# Editing a minibinder against an orphan lipoprotein of Pseudoalteromonas ulvae

The surface of interest on this orphan lipoprotein from Pseudoalteromonas ulvae was a set of strands rich in glutamine, serine and arginine, bordered by loops carrying lysines and several hydrophobic side chains.

Target sequence: MPRFIPLLSSLFILSACNATLTPEQQAEVEKLSACDKINALVKGYSNEFNGLKSQKVTNKYADIWQAKYQLVGDRCQISQFSGQQLAYQCQKGFNNQVDALENYKEAVAFTQACLSPDNWKMEQVSNGQSVRTNFHLENFPIISIHSGKTLAKMNNTWSTSFQVGAQPTSYAK

Starting minibinder, 74 residues: MIIIGDDATLILEGGTVYLINKDDKTVRLEIKEDKIKDDDIKADATDDFDNYNVSLTKPDGTYFFFFVPKSLFQ

Predicted starting complex, target first:
Amino acid sequence: MPRFIPLLSSLFILSACNATLTPEQQAEVEKLSACDKINALVKGYSNEFNGLKSQKVTNKYADIWQAKYQLVGDRCQISQFSGQQLAYQCQKGFNNQVDALENYKEAVAFTQACLSPDNWKMEQVSNGQSVRTNFHLENFPIISIHSGKTLAKMNNTWSTSFQVGAQPTSYAK
Amino acid sequence: MIIIGDDATLILEGGTVYLINKDDKTVRLEIKEDKIKDDDIKADATDDFDNYNVSLTKPDGTYFFFFVPKSLFQ
Repeated sequence: MPRFIPLLSSLFILSACNATLTPEQQAEVEKLSACDKINALVKGYSNEFNGLKSQKVTNKYADIWQAKYQLVGDRCQISQFSGQQLAYQCQKGFNNQVDALENYKEAVAFTQACLSPDNWKMEQVSNGQSVRTNFHLENFPIISIHSGKTLAKMNNTWSTSFQVGAQPTSYAK
Repeated sequence: MIIIGDDATLILEGGTVYLINKDDKTVRLEIKEDKIKDDDIKADATDDFDNYNVSLTKPDGTYFFFFVPKSLFQ
């Protein structure tokens, strides 16, 4: 009787935002300051975020990876839409505007503290329901932080996001 | 089915997520989940000036973000 024990991959038991990072890798990431992460993302932008991507998410229209670094919440990804350079985005949801705006203000503050020694310009726009702060410097990716009310009619929730790189352009016609 | 503002609808069918604007343009994401109904996905979208910023979360915690340029809905 041939005895070949099928390998049970326990790797498929865990399904989480950082499923491809080991606990040791995650602990090392958690030691990084916000500024360490921002500097790594800015440097990585021109190198396809090499070393900053983890598990790839399969889909028909875009290359999407989970990101190793978190700056706003724990839902962070790196994505490429057809013909575009890769961009990084984190997002966190909130049950009220006050908490979303506080997270937004915290993200603007630590980003401004990180970038101000290098003379990045900061610009802010608002339309009553949404606010966005952009940081830009010639030859570097745009860094932007956004907060706004979600549009889903069944939820009265708010969102804050952190982004490095150009926004995706249209890839569907 | 989840409505994003006045201009767009998310449809979940057979493990595929569609985003359909009022002009019937479609952004398709493939989700390998043959037992999930529309009501099982958590979806959010925000008005992000030039874009809608869309997020989907499956029951197992898997998530997707994507931007939908508002120019697709003109």

Every structure and every verdict on binding came from computation, with nothing measured. Each design applied its edits to the current lead, the best binder up to that point.

## Binder strands 5 and 7 and the surrounding loops

The first design carried p.Ala45Val, and predicted binding held steady versus the starting sequence. Valine added a branched side chain to binder strand 5, but neither version could be placed reliably on the target, so there were no contacts to compare. The edit was dropped.

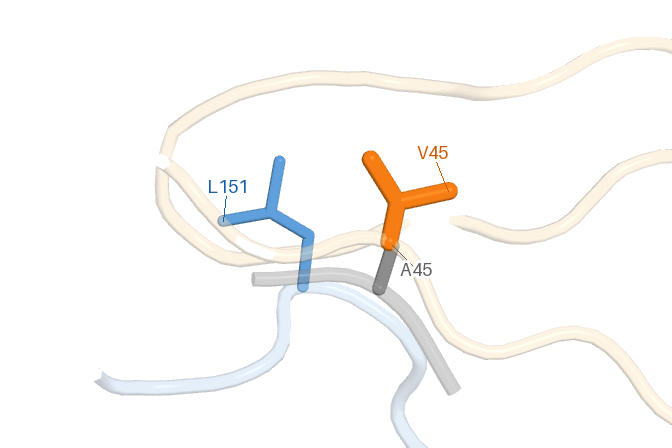
The p.Ala45Val edit near target Leu151, with the old side chain gray, the new one orange and the target blue. Each close-up shows one of several predicted models, with close polar atoms joined by dashes; the text goes by what most predictions agree on, which may be fewer bonds.

Binding was next computed for p.Ile3Lys, p.Phe49Leu and p.Asp60Asn together, and the result was rough parity with the current lead. These added a positive charge to strand 1 and removed an aromatic ring and a negative charge from loops. The binder's placement stayed uncertain, and none was kept.

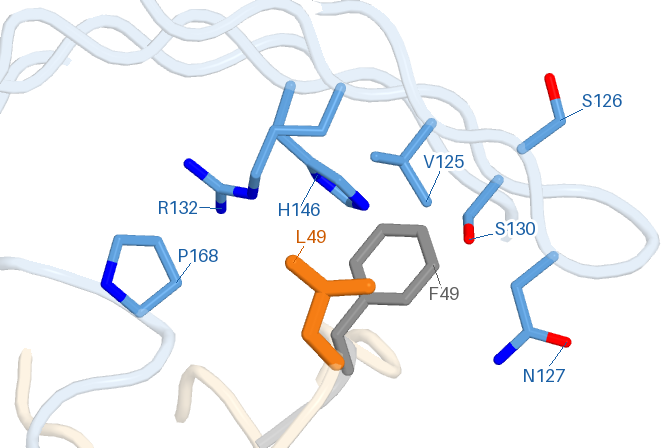
The p.Phe49Leu edit, with target residues including Val125, Arg132 and His146.

With p.Ile3Ala, p.Phe49Leu and p.Phe66Tyr, modelled engagement with the target likely remained steady. A shorter side chain on strand 1, the same loop leucine and an extra hydroxyl on strand 7 still gave no dependable complex. The starting sequence remained the current lead.

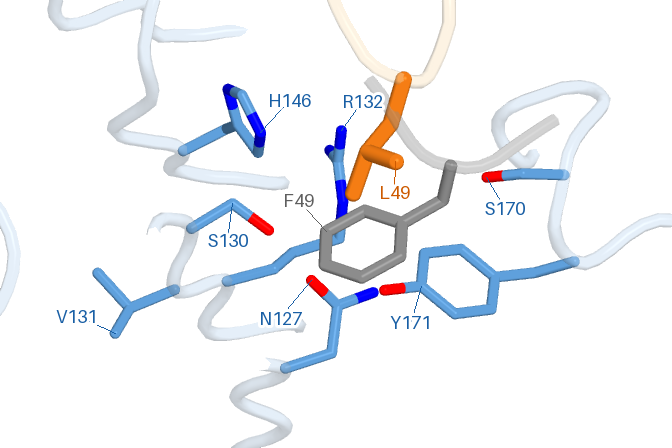
The p.Phe49Leu edit, shown with target Asn127, Ser130, Arg132, His146 and Tyr171.

On the next prediction, p.Phe67Gln would make binding stronger. A credible binding arrangement appeared, in which binder Gln67 on strand 7 rested against target Pro168 and made a backbone hydrogen bond to target Tyr171. A polar amide plausibly suited this largely polar surface better than a phenyl ring, although the earlier model offered no trustworthy contacts for comparison. This design became the current lead.

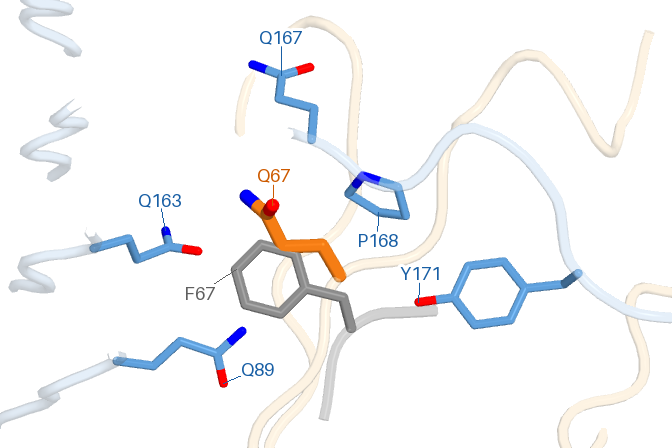
The p.Phe67Gln edit, with target Gln89, Gln163, Gln167, Pro168 and Tyr171.

The pair p.Glu33Asp and p.Ala45Arg greatly weakened predicted affinity. Binder Glu33 had lacked a stable partner, whereas binder Ala45 had been hydrogen bonded, backbone to backbone, with target Leu151. Afterwards the complex could no longer be modelled with confidence. A long, charged arginine may have disturbed that pairing, but the edits were not separated, and both were discarded.

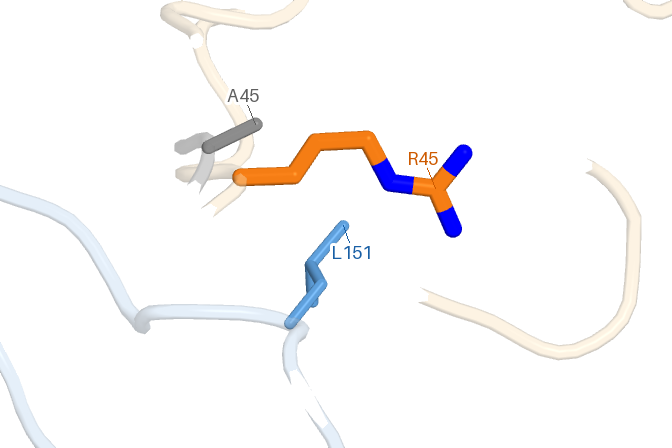
The p.Ala45Arg edit beside target Leu151.

## The target's arginines and its Leu151 loop

Following p.Asp48Asn, p.Ser55Asp and p.Ser71Glu, the binder was predicted to bind more strongly. On binder strand 6, Ser55 had only grazed target Gln91. Aspartate sat against it, hydrogen bonded to it and formed a salt bridge with target Arg75. Binder Asn48 traded a salt bridge with target Arg132 for a hydrogen bond, keeping its backbone bond there and its contact with target His146. Binder position 71 had no lasting contact either way.

The new charge pair was a plausible source of the gain, which came despite lost packing against target Leu151 and Pro168. All three edits were carried forward.

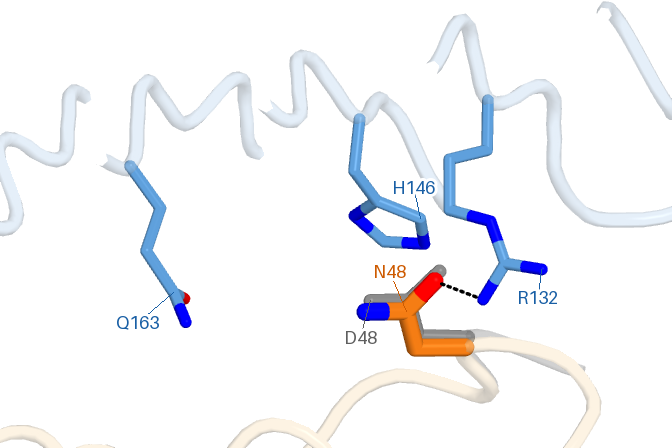
The p.Asp48Asn edit, with target Arg132, His146 and Gln163.

Next came p.Asp6Tyr, p.Asp7Tyr and p.Asp50Phe: computed binding deteriorated sharply versus the current lead. Binder Asp6 had formed a salt bridge with target Lys153, binder Asp7 had brushed target Leu151, and binder Asp50 had no consistent partner. With aromatics at these loop positions, no reliable placement emerged. Shedding negative charge near a lysine-bearing loop may have contributed, as may the added bulk. The edits were dropped.

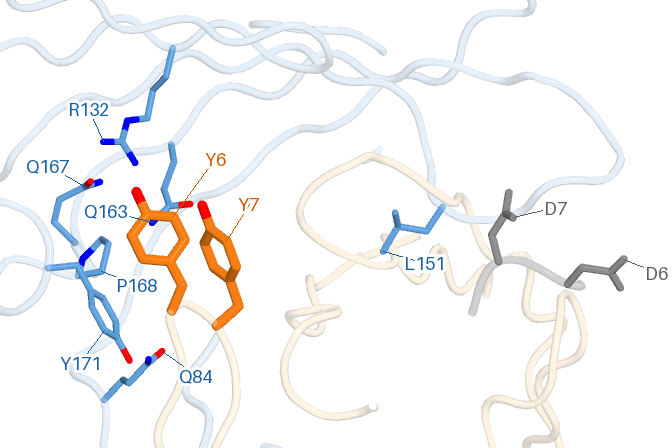
The p.Asp6Tyr and p.Asp7Tyr edits laid onto the earlier design's pose, with target residues including Arg132, Leu151 and Tyr171.

For p.Asp7Ser, p.Lys32Phe and p.Phe65Met, the predicted result was a gain in binding over the current lead. On strand 7, binder Met65 kept the backbone hydrogen bond to target Gln77 and the packing against Gln77 and Gln89, while exchanging target Arg75 and Gln91 for Cys76. Binder Ser7 still only skimmed target Leu151. Binder Phe32 lightly met target Lys60, giving up the lysine's backbone pairing and packing with target Tyr61 and its salt bridge with target Asp63.

Elsewhere, binder Ile3, Asp6 and Leu29 gained contacts with target Leu151, Lys149 and Tyr61 respectively, while other contacts lapsed. This mixed exchange singled out no edit, and all three were kept.

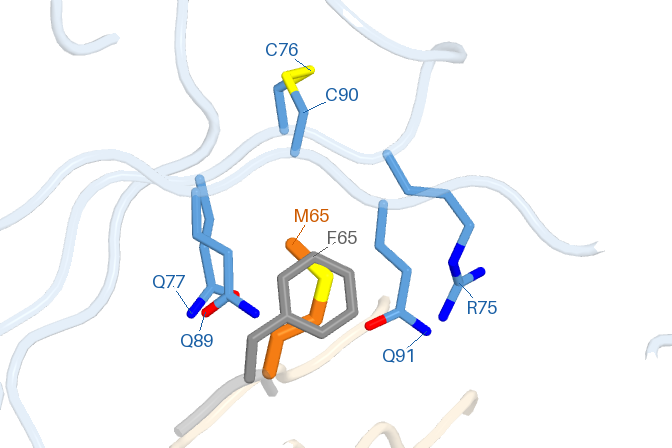
The p.Phe65Met edit, with target Arg75, Cys76, Gln77, Gln89 and Gln91.

## Contacts around target Lys60, Cys76 and Arg132

With p.Phe32Ile and p.Glu33Asp, modelled engagement likely faded, and by a wide margin. Binder Glu33 had lain against target Lys60, with Phe32 just reaching it, and neither replacement held a contact. The neighboring backbone bond between binder Ile31 and target Lys60 also disappeared, as did the salt bridge from binder Asp6 to target Lys149. Aspartate may have been too short for this loop's position, although p.Glu33Asp was never tested alone. The current lead stood.

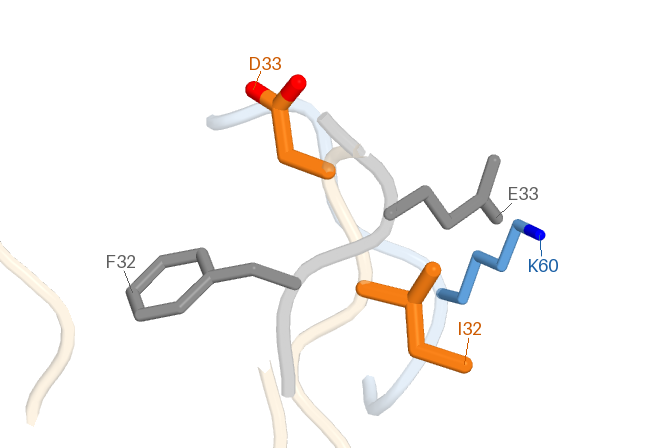
The p.Glu33Asp and p.Phe32Ile edits beside target Lys60.

As predicted, p.Asp6Pro with p.Tyr63Gly would make binding much weaker. Proline removed the binder's salt bridge to target Lys149. Binder Tyr63 on strand 7 had covered target Arg75 and Cys76 and hydrogen bonded to the Cys76 backbone, whereas glycine made only glancing contact with target Arg75 and Gln77. Either loss could have mattered, and glycine also tends to destabilize strands. Neither edit was retained.

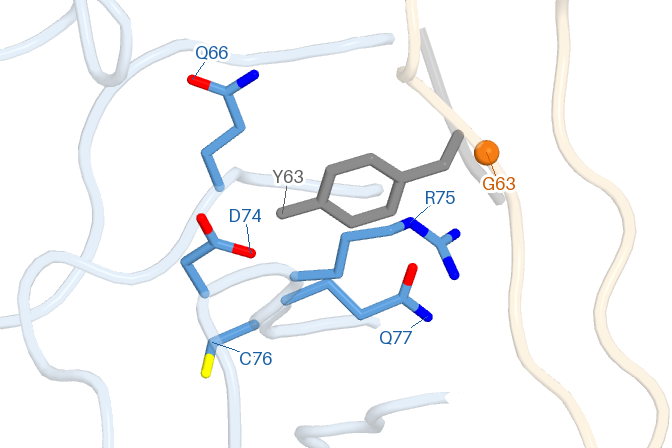
The p.Tyr63Gly edit, with target Gln66, Asp74, Arg75, Cys76 and Gln77.

The combination of p.Ile4Tyr and p.Leu56Thr severely weakened expected affinity. Binder Ile4 on strand 1 had scarcely reached target Leu151 and Lys153, and binder Leu56 on strand 6 had been similarly marginal at target Arg75. Such light contacts did not explain why the variant had no convincing placement. These hydrophobic residues may instead have supported the binder's own fold, and both stayed as they were.

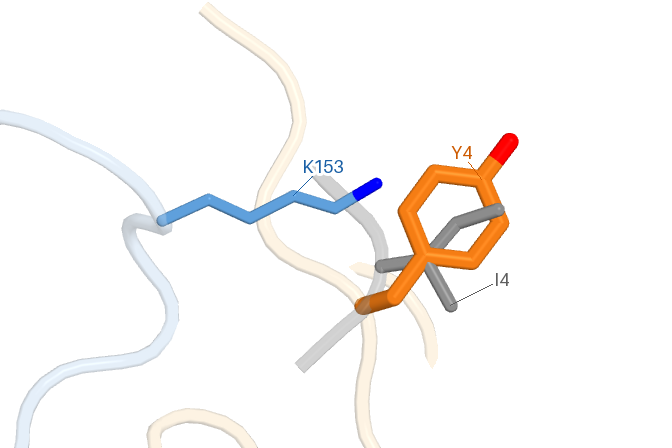
The p.Ile4Tyr edit laid onto the earlier design's pose, with target Lys153.

Following p.Asp50Gln and p.Asp60Leu, the binder was computed to bind far more weakly. In the current lead, binder Asp50 had by then acquired a salt bridge with target Arg132, while binder Asp60 had no regular partner. The variant's position on the target became uncertain. Neutral glutamine could not preserve the charge pair, though leucine might also have upset its own loop. Both edits were set aside.

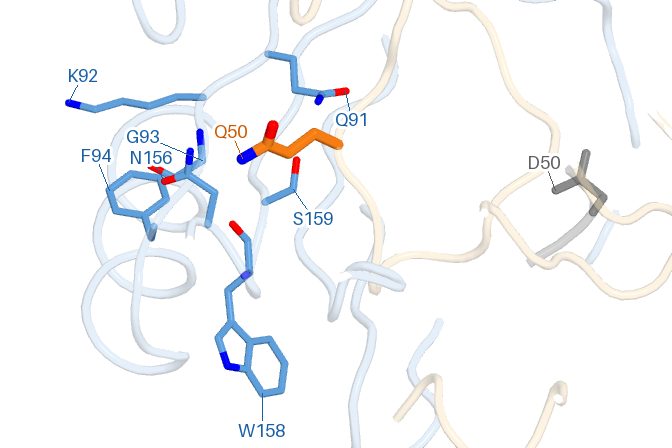
The p.Asp50Gln edit laid onto the earlier design's pose, with target residues including Gln91, Phe94 and Trp158.

## The rim of the site at target Tyr61, Asn127 and Leu151

With p.Leu29Val and p.Ile31Val, predicted binding improved over the current lead. Binder Leu29 on strand 4 and Ile31 in the following loop had both leaned on target Tyr61. The smaller valines did not, but binder Glu30 took up that contact, and the backbone hydrogen bond at binder position 31 moved from target Lys60 to Asn59. Trimming may have let this segment settle differently.

Binder Asp55 also recovered its salt bridge with target Arg75, though that had happened in much poorer designs too. Both valines were carried forward.

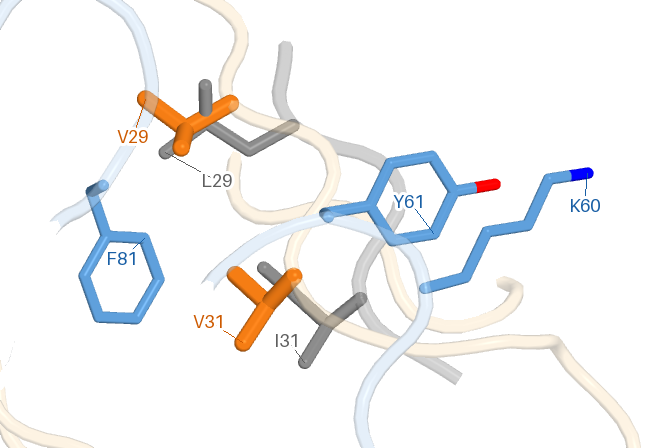
The p.Ile31Val and p.Leu29Val edits, with target Lys60, Tyr61 and Phe81.

Binding was then modelled for p.Phe49Tyr with p.Val68Ile, and the result was a gain over the current lead. Binder Tyr49 stayed against target Val125, Ser126 and Arg132, left Ser130, Val131 and His146, and reached Asn127. Its hydroxyl plausibly suited that polar rim. On strand 7, binder Ile68 just reached target Tyr171, where valine had made no stable contact. Binder Thr46 also gained a hydrogen bond to target Ser159, and binder Asp47 paired its backbone with that of target Lys149. Both edits were kept, with their separate shares unknown.

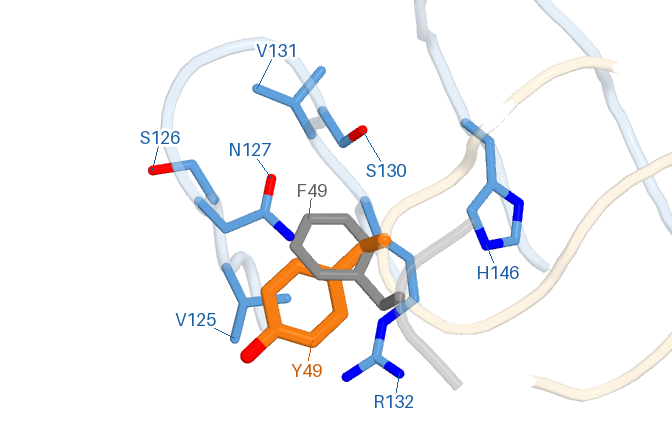
The p.Phe49Tyr edit, with target Val125, Ser126, Asn127, Arg132 and His146.

The p.Ala8Met variant's modelled engagement with the target likely faded. Binder Ala8 on strand 2 had fitted against target Leu151, yet the larger methionine hardly met it. Binder Asp44 lost its hydrogen bond to the target Leu151 backbone, and binder Asp6 lost its salt bridge with target Lys149. The extra bulk probably shifted this loop away from the binder, and alanine was retained.

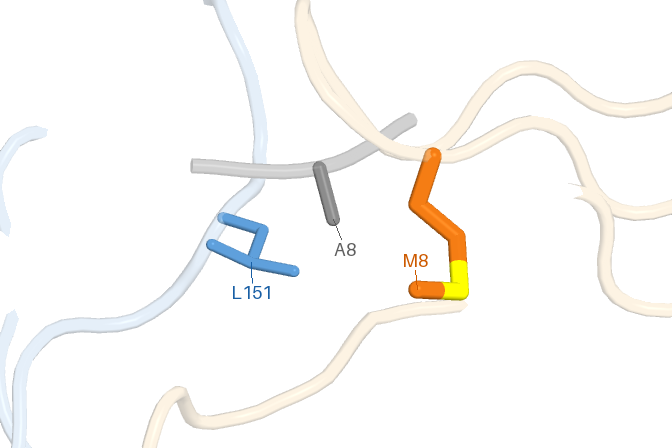
The p.Ala8Met edit beside target Leu151.

## The whole interface

The best design overall was the one that added p.Phe49Tyr and p.Val68Ile. It also carried p.Asp7Ser, p.Leu29Val, p.Ile31Val, p.Lys32Phe, p.Asp48Asn, p.Ser55Asp, p.Phe65Met, p.Phe67Gln and p.Ser71Glu. Its interface was modelled with confidence, and its predicted binding was far better than that of the start.

Final sequence: MIIIGDSATLILEGGTVYLINKDDKTVRVEVFEDKIKDDDIKADATDNYDNYNVDLTKPDGTYFMFQIPKELFQ

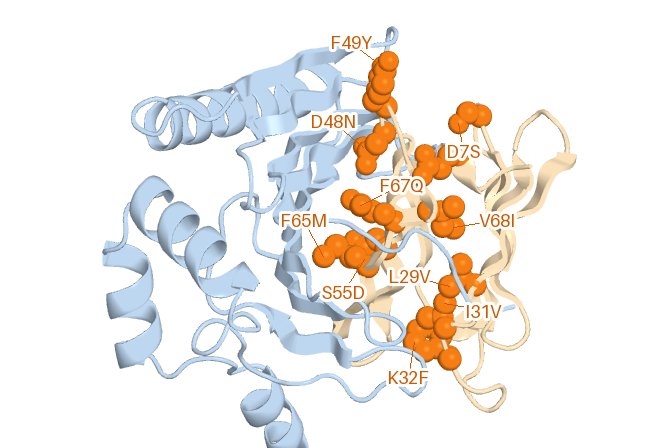
The whole final complex, with the target pale blue, the binder pale orange and side chains that differ from the start as orange spheres.

The predictions favored a binder that met this target's positive charges with acids: binder Asp6 at target Lys149 and Lys153, binder Asp50 at target Arg132, and binder Asp55 at target Arg75. They also favored broad side-chain coverage, with binder Tyr49 at target Val125 to Asn127, and binder Tyr63, Phe64, Met65 and Phe66 spread over target residues including Arg75, Gln77 and Phe81. At binder position 67 they preferred glutamine to phenylalanine, the only gain traced to a single edit. In the final model that glutamine hydrogen bonded to target Gln163.

Near target Leu151, the favored designs kept small residues at binder positions 8 and 45, with strand 5 pairing its backbone against the target loop. The predictions argued directly against methionine at binder position 8. Less certainly, because those edits came in groups, they argued against arginine at binder position 45, removing the acids at 6 and 50, shortening Glu33, stripping the ring from Tyr63, and replacing hydrophobic Ile4 and Leu56.